User: What surface does this antibody Fv cover on its target, a DUF5666 domain-containing protein from Alphaproteobacteria?

Target: MILPRLTLVFGLLAATGAYGHETSGQHGGRVTDAGKFHVELVAKGETVDVFLSDEGQKPVPAAGFKGTAILVVGGKPARVPLEPADGNRLSGKAAVALGDSPKGAVQLTGPDGATASGKFN

Starting design: VH: EVQLVQSGAEVKKPGASVKVSCKASGYTYDEGAFHWVRQAPGQGLEWIGGIISIIDFIKYRRKFQGRVTMTADTSTSTVYMELSSLRSEDTAVYYCTRDEYLKYIEFVAYWGQGTLVTVSS VL: DVQVTQSPSSLSASVGDRVTITCRSSQSLYYSDGNYGLSWYLHKPGKAPQLLIYGASNRASGVPDRFSGSGSGTDFTLTISSLQPEDFATYYCLQDYAFRLTFGQGTKVEIK

In silico complex, binder last:
């Protein structure tokens, strides 16, 4: 009986998304740690999405969080406020178009008022 | 709760360098931005430069470019400003300040007590 | 670099007077996050500057409500509705644009 191997094949559906110089994320972005959270940054056009997960890589609901992305564009820092969207996503819009992998950071404020920051080099 | 404590007064000769320290308490180095501001006798406030620590972003006022270096020591929560090739015009009170650049809603600056640097010709 | 012109450079006033100080920037101070990068400070000799107004119009914690800020774009105003004895000081506007700070030259408010 090969049922144990079929179970292992199901485990191969783990999301990947390695691009460039950061740990790959499930949404094609770059992943870093922000305190006890993993944060995945996806910058596309003027849109900034940040996806939250816990240390076990389970999605964390974005409701009750706020955030700020600080992204360097053309040698200048751009602040992008991040608000809860659907699921584990925080989202915001920059005033300028962003590159695919902007250098910067994300700071989160959780529902309890605690803050955490993650770097993207 | 947030405090910035600067090093003591300095007397220097023209052509020397000075390094002023600013020790922060009540927050971490990588959660905000630091600036250096000076006031010469009978003059207004003048910005020297600043750092956004989380993204290693440093900016100097153009007139100080090449004479000023800002550095930090995370292990002691201390920011430094070094000004070289001192002139009598550099006699001033030097302030460090912290802004909450990464916070979205409130911008609050904390100021050190000031450091008198005297350059006697 | 951004130029910031503060007006007047000095003024004489009496306790109870309404005082208005203006700050004009060579560039718009509107940021992409919807905040204005203009703040107002009070400075007395021997003391560090004290934040009064941030984001053009928001009073800092503990600042009396006789202080108000207004303006947008390039033109900003600090108003003291009824001057008190402790308000005799030098006032500075501060513009933050692209992480560069520019102070106005200051306005010294003196007792008449």

Expert: It covers mostly strands, where nonpolar Ile70, Val72, Pro77, Pro81 and Ala105 lie among basic Lys76, Arg79 and Lys119. Target residues have no prefix, while H: and L: mark the binder's heavy and light chains, each numbered sequentially. All structures and outcomes here are computed predictions, not measurements.

User: What happens with H:Ile54 to His, H:Asp56 to Tyr and L:Asp33 to Tyr?

Expert: This mutant ranks far worse than the start. Originally, H:Ile54 contacts Ala105, H:Asp56 forms a salt bridge with Lys119, and L:Asp33 rests on Pro81. The mutant cannot be placed reliably, so the lost charge pair is only a possible cause.

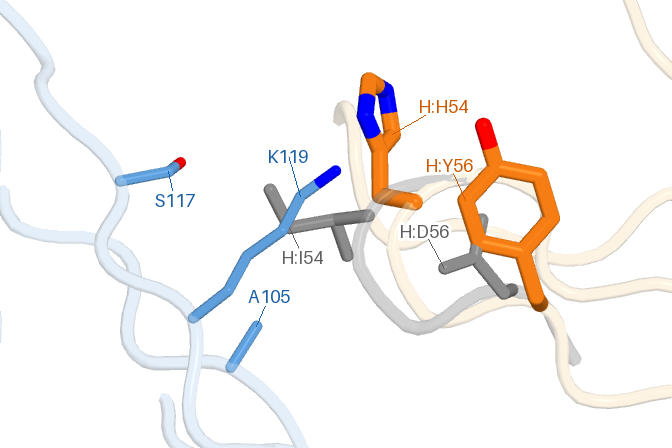
H:Ile54 to His and H:Asp56 to Tyr near Ala105 and Lys119, with old side chains gray, new ones orange and target residues blue. Each close-up shows one of several predicted models, with close polar atoms joined by dashes; the text follows the consensus of the predictions, so the two can differ.

User: And H:Ile54 to Tyr, H:Tyr104 to Gly and L:Asn35 to Arg?

Expert: Predicted affinity falls relative to the start. In a shifted pose, H:Tyr54 reaches Ala105 and Ser117, and L:Arg35 engages Arg79 and Pro81. However, position 54's backbone hydrogen bond to Lys119 disappears, as does H:Tyr104's contact with Pro81. These losses may outweigh the additions.

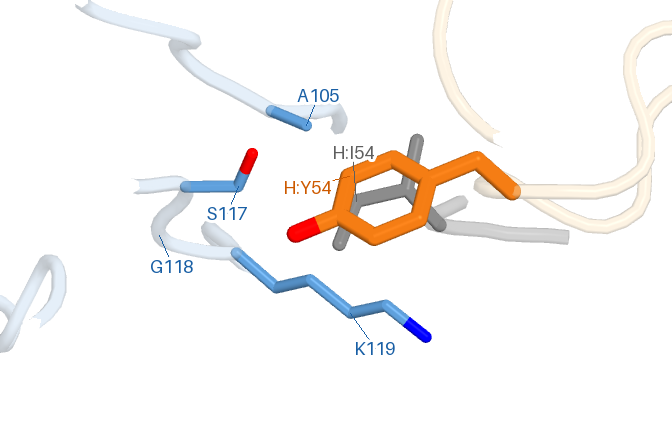
H:Ile54 to Tyr beside Ala105, Ser117 and Lys119.

User: What about H:Ile52 to Tyr with H:Tyr101 to Phe?

Expert: The pair underperforms in silico, leaving the start as the current lead. H:Tyr52 loses isoleucine's contact with Pro77, while H:Phe101 keeps Ile70 but releases Arg79. New contacts elsewhere, including a salt bridge from L:Asp96 to Arg79, apparently fail to compensate.

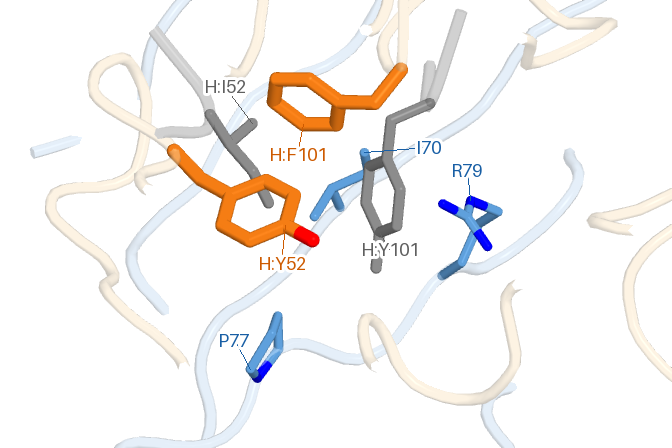
H:Ile52 to Tyr and H:Tyr101 to Phe, with Ile70, Pro77 and Arg79.

User: How do H:Ile55 to Trp and H:Phe57 to Val fare?

Expert: They bring a large predicted loss. The original CDR-H2 residues cover Gly104, Ala105 and the patch around Val72 and Pro77. Enlarging one while shrinking the other may spoil that fit, though there is no dependable pose to check.

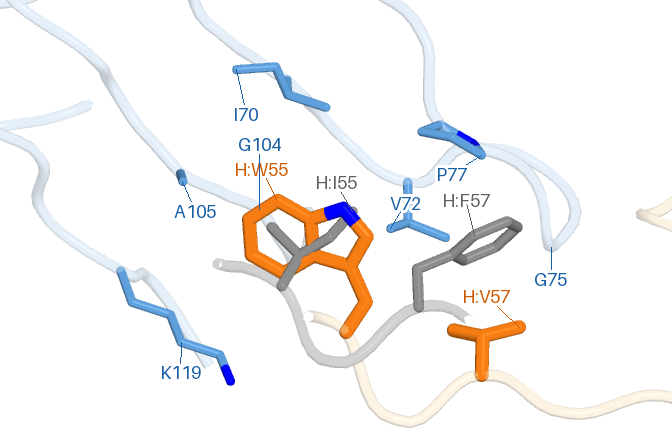
H:Ile55 to Trp and H:Phe57 to Val near Val72, Pro77 and Ala105.

User: What of H:Glu31 to Thr with L:Ser32 to Thr?

Expert: This mutant ranks better and becomes the current lead. Both original residues only graze the target. Now the pose shifts: H:Thr31 meets Thr68 and Ile70 and makes a backbone hydrogen bond to Arg79, while L:Thr32 sits against Ala95 and bonds to its backbone. Threonine's methyl group plausibly suits these partly nonpolar spots, but neither mutation earns separate credit.

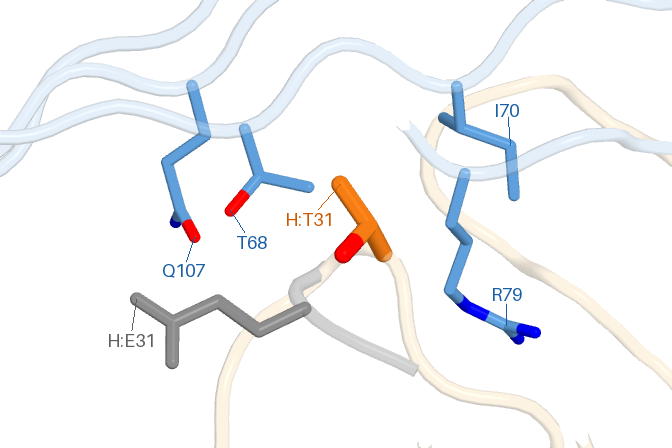
H:Glu31 to Thr near Thr68, Ile70 and Arg79, with the old binder overlaid on the new pose.

User: What does H:Tyr104 to Gly do alone?

Expert: The ranking is essentially unchanged, and tyrosine stays. In this pose it only brushes Lys93, so there seems little to lose, although glycine makes no lasting contact.

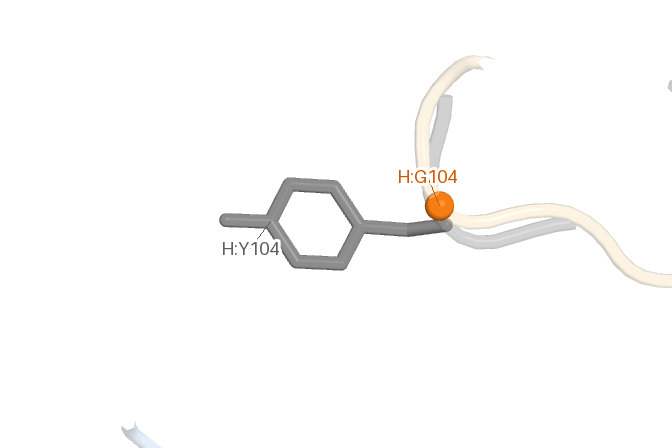
H:Tyr104 to Gly, with the old binder overlaid on the new pose.

User: And H:Ile54 to Tyr, H:Tyr101 to Arg and L:Tyr31 to Phe?

Expert: Together they are predicted to destabilize the complex and are dropped. H:Tyr54 adds hydrogen bonds to Val106 and Ser117, but H:Arg101 loses Pro81 and puts positive charge beside Arg79, which may be unfavorable. Light-chain position 31 has no stable contact either way. Extra hydrogen bonds do not guarantee improvement.

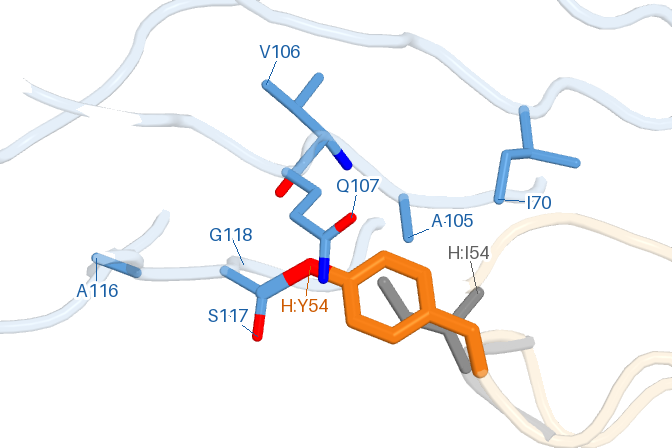
H:Ile54 to Tyr among Ala105, Val106, Gln107 and Ser117.

User: How about H:Ile54 to Leu with L:Thr32 to Val?

Expert: Predicted affinity rises, and both join the current lead. H:Leu54 still touches Ala105, and L:Val32 keeps Ala95 without threonine's hydrogen bond. H:Glu106 also loses its salt bridge to Arg79. A better nonpolar fit is conceivable, but the contacts do not explain the gain.

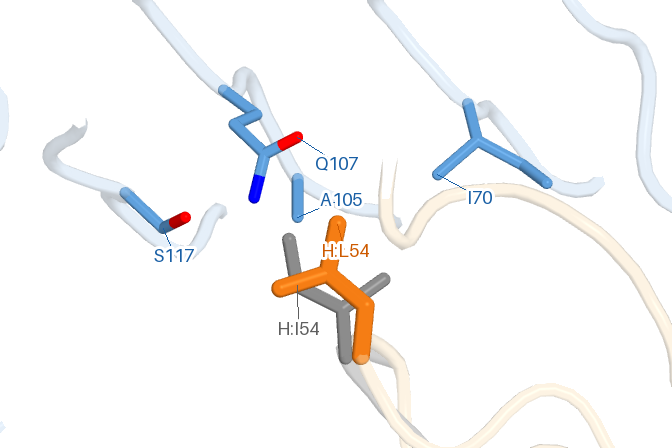
H:Ile54 to Leu beside Ile70, Ala105 and Gln107.

User: What follows from H:Ile55 to Met, L:Val32 to Phe and L:Phe99 to Tyr?

Expert: The mutant ranks far worse, with no trustworthy placement. In the current lead, H:Ile55 fits against Ile70, Gly104 and Ala105, L:Val32 against Ala95, and L:Phe99 against Pro77. Added length, bulk or polarity could disturb these nonpolar contacts.

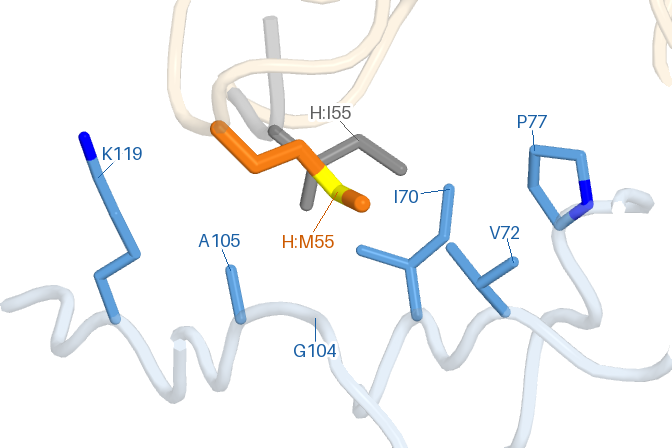
H:Ile55 to Met near Ile70, Gly104 and Ala105.

User: What about H:Glu106 to Asn?

Expert: It ranks about level, so glutamate remains. That CDR-H3 residue only skims Lys76 through Arg79 here. Asparagine gains a hydrogen bond to Arg79 while L:Val32 loses Ala95, possibly an even trade.

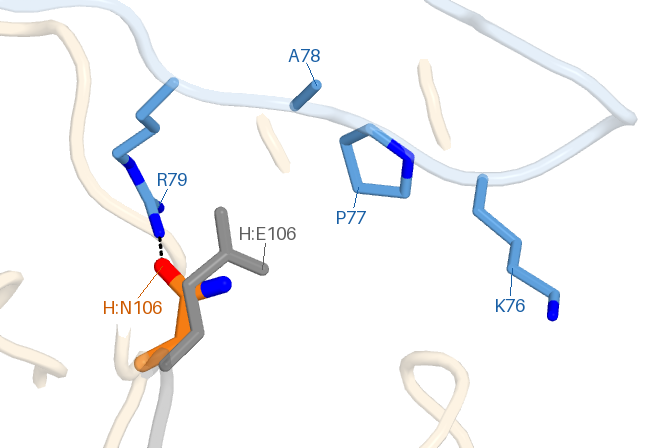
H:Glu106 to Asn alongside Lys76 through Arg79.

User: And H:Phe57 to Tyr?

Expert: Predicted affinity holds roughly steady, and phenylalanine stays. Both rings cover Val72, Gly75 and Pro77. Tyrosine adds a hydrogen bond to Gly75's backbone without evident benefit, suggesting that the ring is what matters.

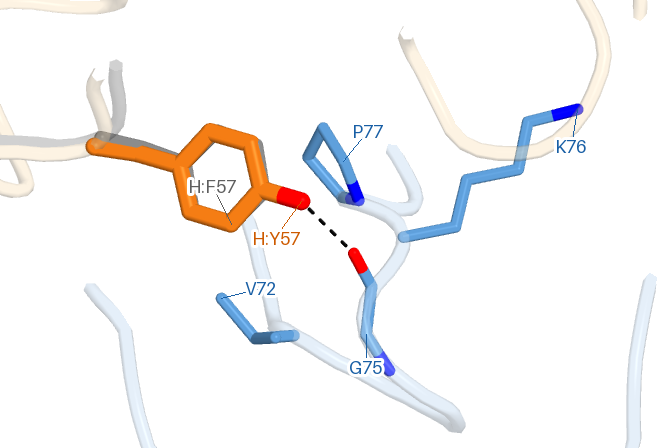
H:Phe57 to Tyr with Val72, Gly75 and Pro77.

User: How do H:Gly32 to Tyr, L:Arg100 to Pro and L:Leu101 to Tyr do?

Expert: They give a predicted gain and all carry forward. H:Tyr32 lies against Arg79, which glycine hardly reaches. In CDR-L3, L:Pro100 makes no persistent contact and L:Tyr101 grazes Lys76, but L:Asp96 and L:Tyr97 gain backbone hydrogen bonds to that lysine, perhaps through loop reshaping. Arg79 regains its salt bridge with H:Glu106 while losing one with H:Asp99 and a hydrogen bond with H:Tyr101. The three contributions cannot be separated.

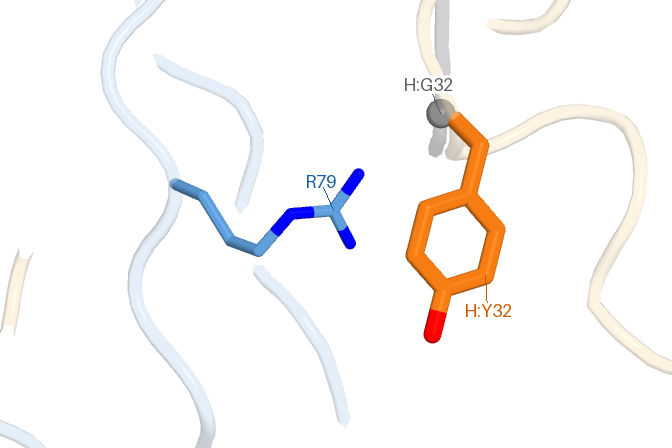
H:Gly32 to Tyr beside Arg79.

User: What does L:Tyr30 to Val do?

Expert: It outperforms the current lead in silico and replaces it. Neither side chain steadily touches the target, so the effect is probably indirect, through CDR-L1 neighbors. L:Tyr31 gains a hydrogen bond to Lys76, and L:Val32 reaches Glu46 and pairs its backbone with Ala95's, while H:Tyr104 leaves Ala94 and Ala95.

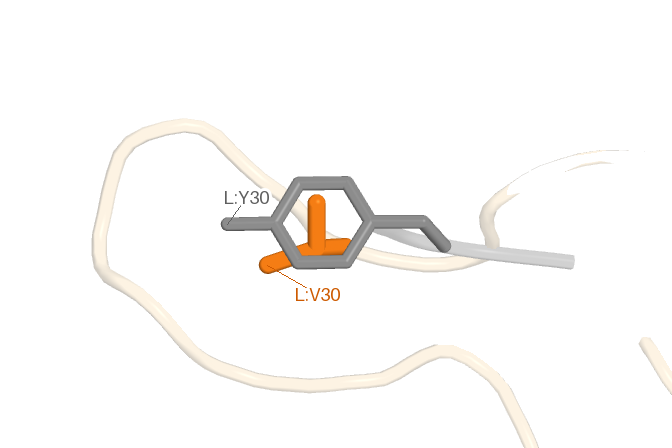
Close-up of L:Tyr30 to Val.

User: What about H:Glu106 to Asn in this background?

Expert: Predicted affinity falls sharply, so glutamate stays. It now forms a salt bridge with Arg79, which asparagine scarcely reaches. H:Thr31 also loses its backbone bond to Arg79, and H:Ile55 loses Pro77. The earlier neutral mutation probably hurts here because there is a charge pair to break.

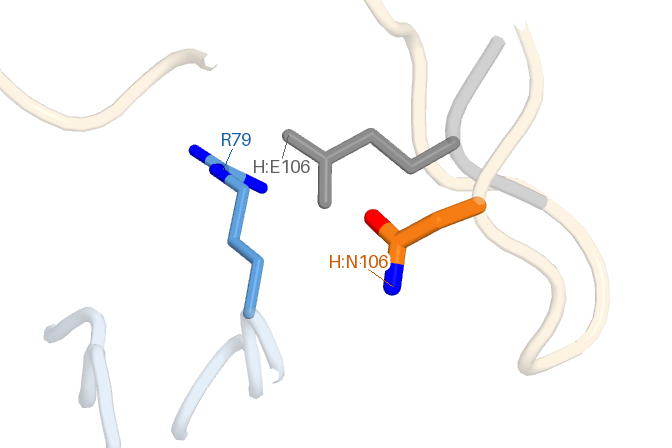
H:Glu106 to Asn beside Arg79.

User: And H:Tyr104 to Gly with L:Ala98 to Ser?

Expert: This mutant ranks worse and is set aside. Heavy-chain position 104 has no lasting contact either way, and L:Ser98 brushes Lys76 as alanine does, leaving the loss unexplained. Glycine's earlier neutrality points toward serine, but that background differs.

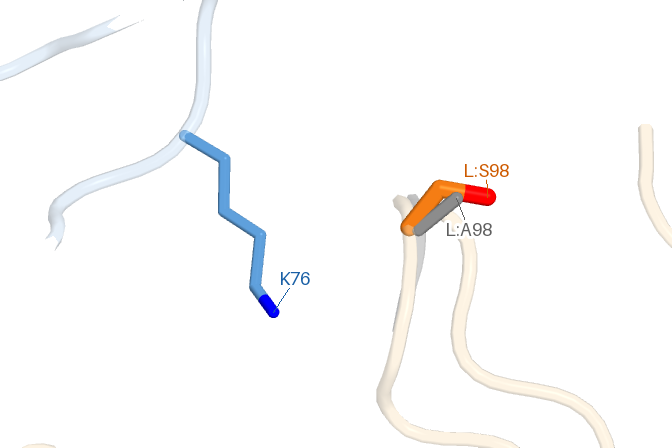
L:Ala98 to Ser beside Lys76.

User: Which design is best overall?

Expert: The lead that emerges from L:Tyr30 to Val ranks far better than the start, with a confidently predicted interface. It also carries H:Glu31 to Thr, H:Gly32 to Tyr, H:Ile54 to Leu, L:Ser32 to Val, L:Arg100 to Pro and L:Leu101 to Tyr.

Final design: VH: EVQLVQSGAEVKKPGASVKVSCKASGYTYDTYAFHWVRQAPGQGLEWIGGIISLIDFIKYRRKFQGRVTMTADTSTSTVYMELSSLRSEDTAVYYCTRDEYLKYIEFVAYWGQGTLVTVSS VL: DVQVTQSPSSLSASVGDRVTITCRSSQSLVYVDGNYGLSWYLHKPGKAPQLLIYGASNRASGVPDRFSGSGSGTDFTLTISSLQPEDFATYYCLQDYAFPYTFGQGTKVEIK

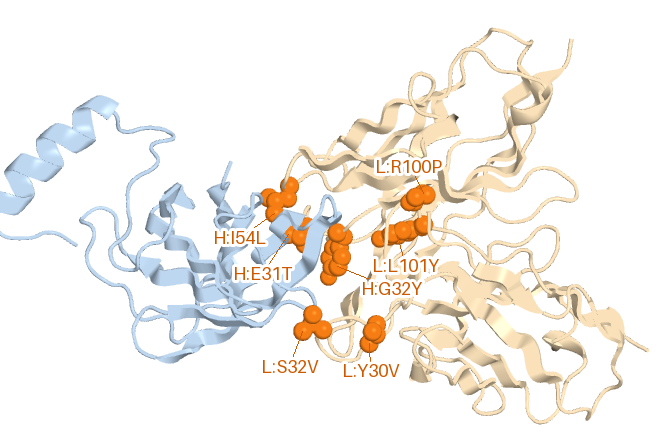
The final complex, with the target pale blue, the binder pale orange and side chains that differ from the start as orange spheres.

User: What does this target want from a binder?

Expert: The predictions favor surrounding Arg79 with an acid at H:Glu106, a small hydrogen-bonding residue at H:Thr31, and aromatic rings at H:Tyr32 and H:Tyr101. Over Ile70, Pro77 and Ala105, they favor aliphatic H:Ile52, H:Leu54 and H:Ile55, plus Phe or Tyr at heavy-chain position 57, with H:Asp56 pairing with Lys119.

On the light chain, they favor compact L:Val32 against Ala95, valine over tyrosine at position 30, and aromatic L:Tyr31, L:Phe99 and L:Tyr101 around Lys76, supported by CDR-L3 backbone hydrogen bonds.

They argue against removing H:Glu106's charge once it pairs with Arg79. Aromatic replacements at heavy-chain positions 52 and 54 through 56 also look risky, although that evidence comes entirely from combined mutations.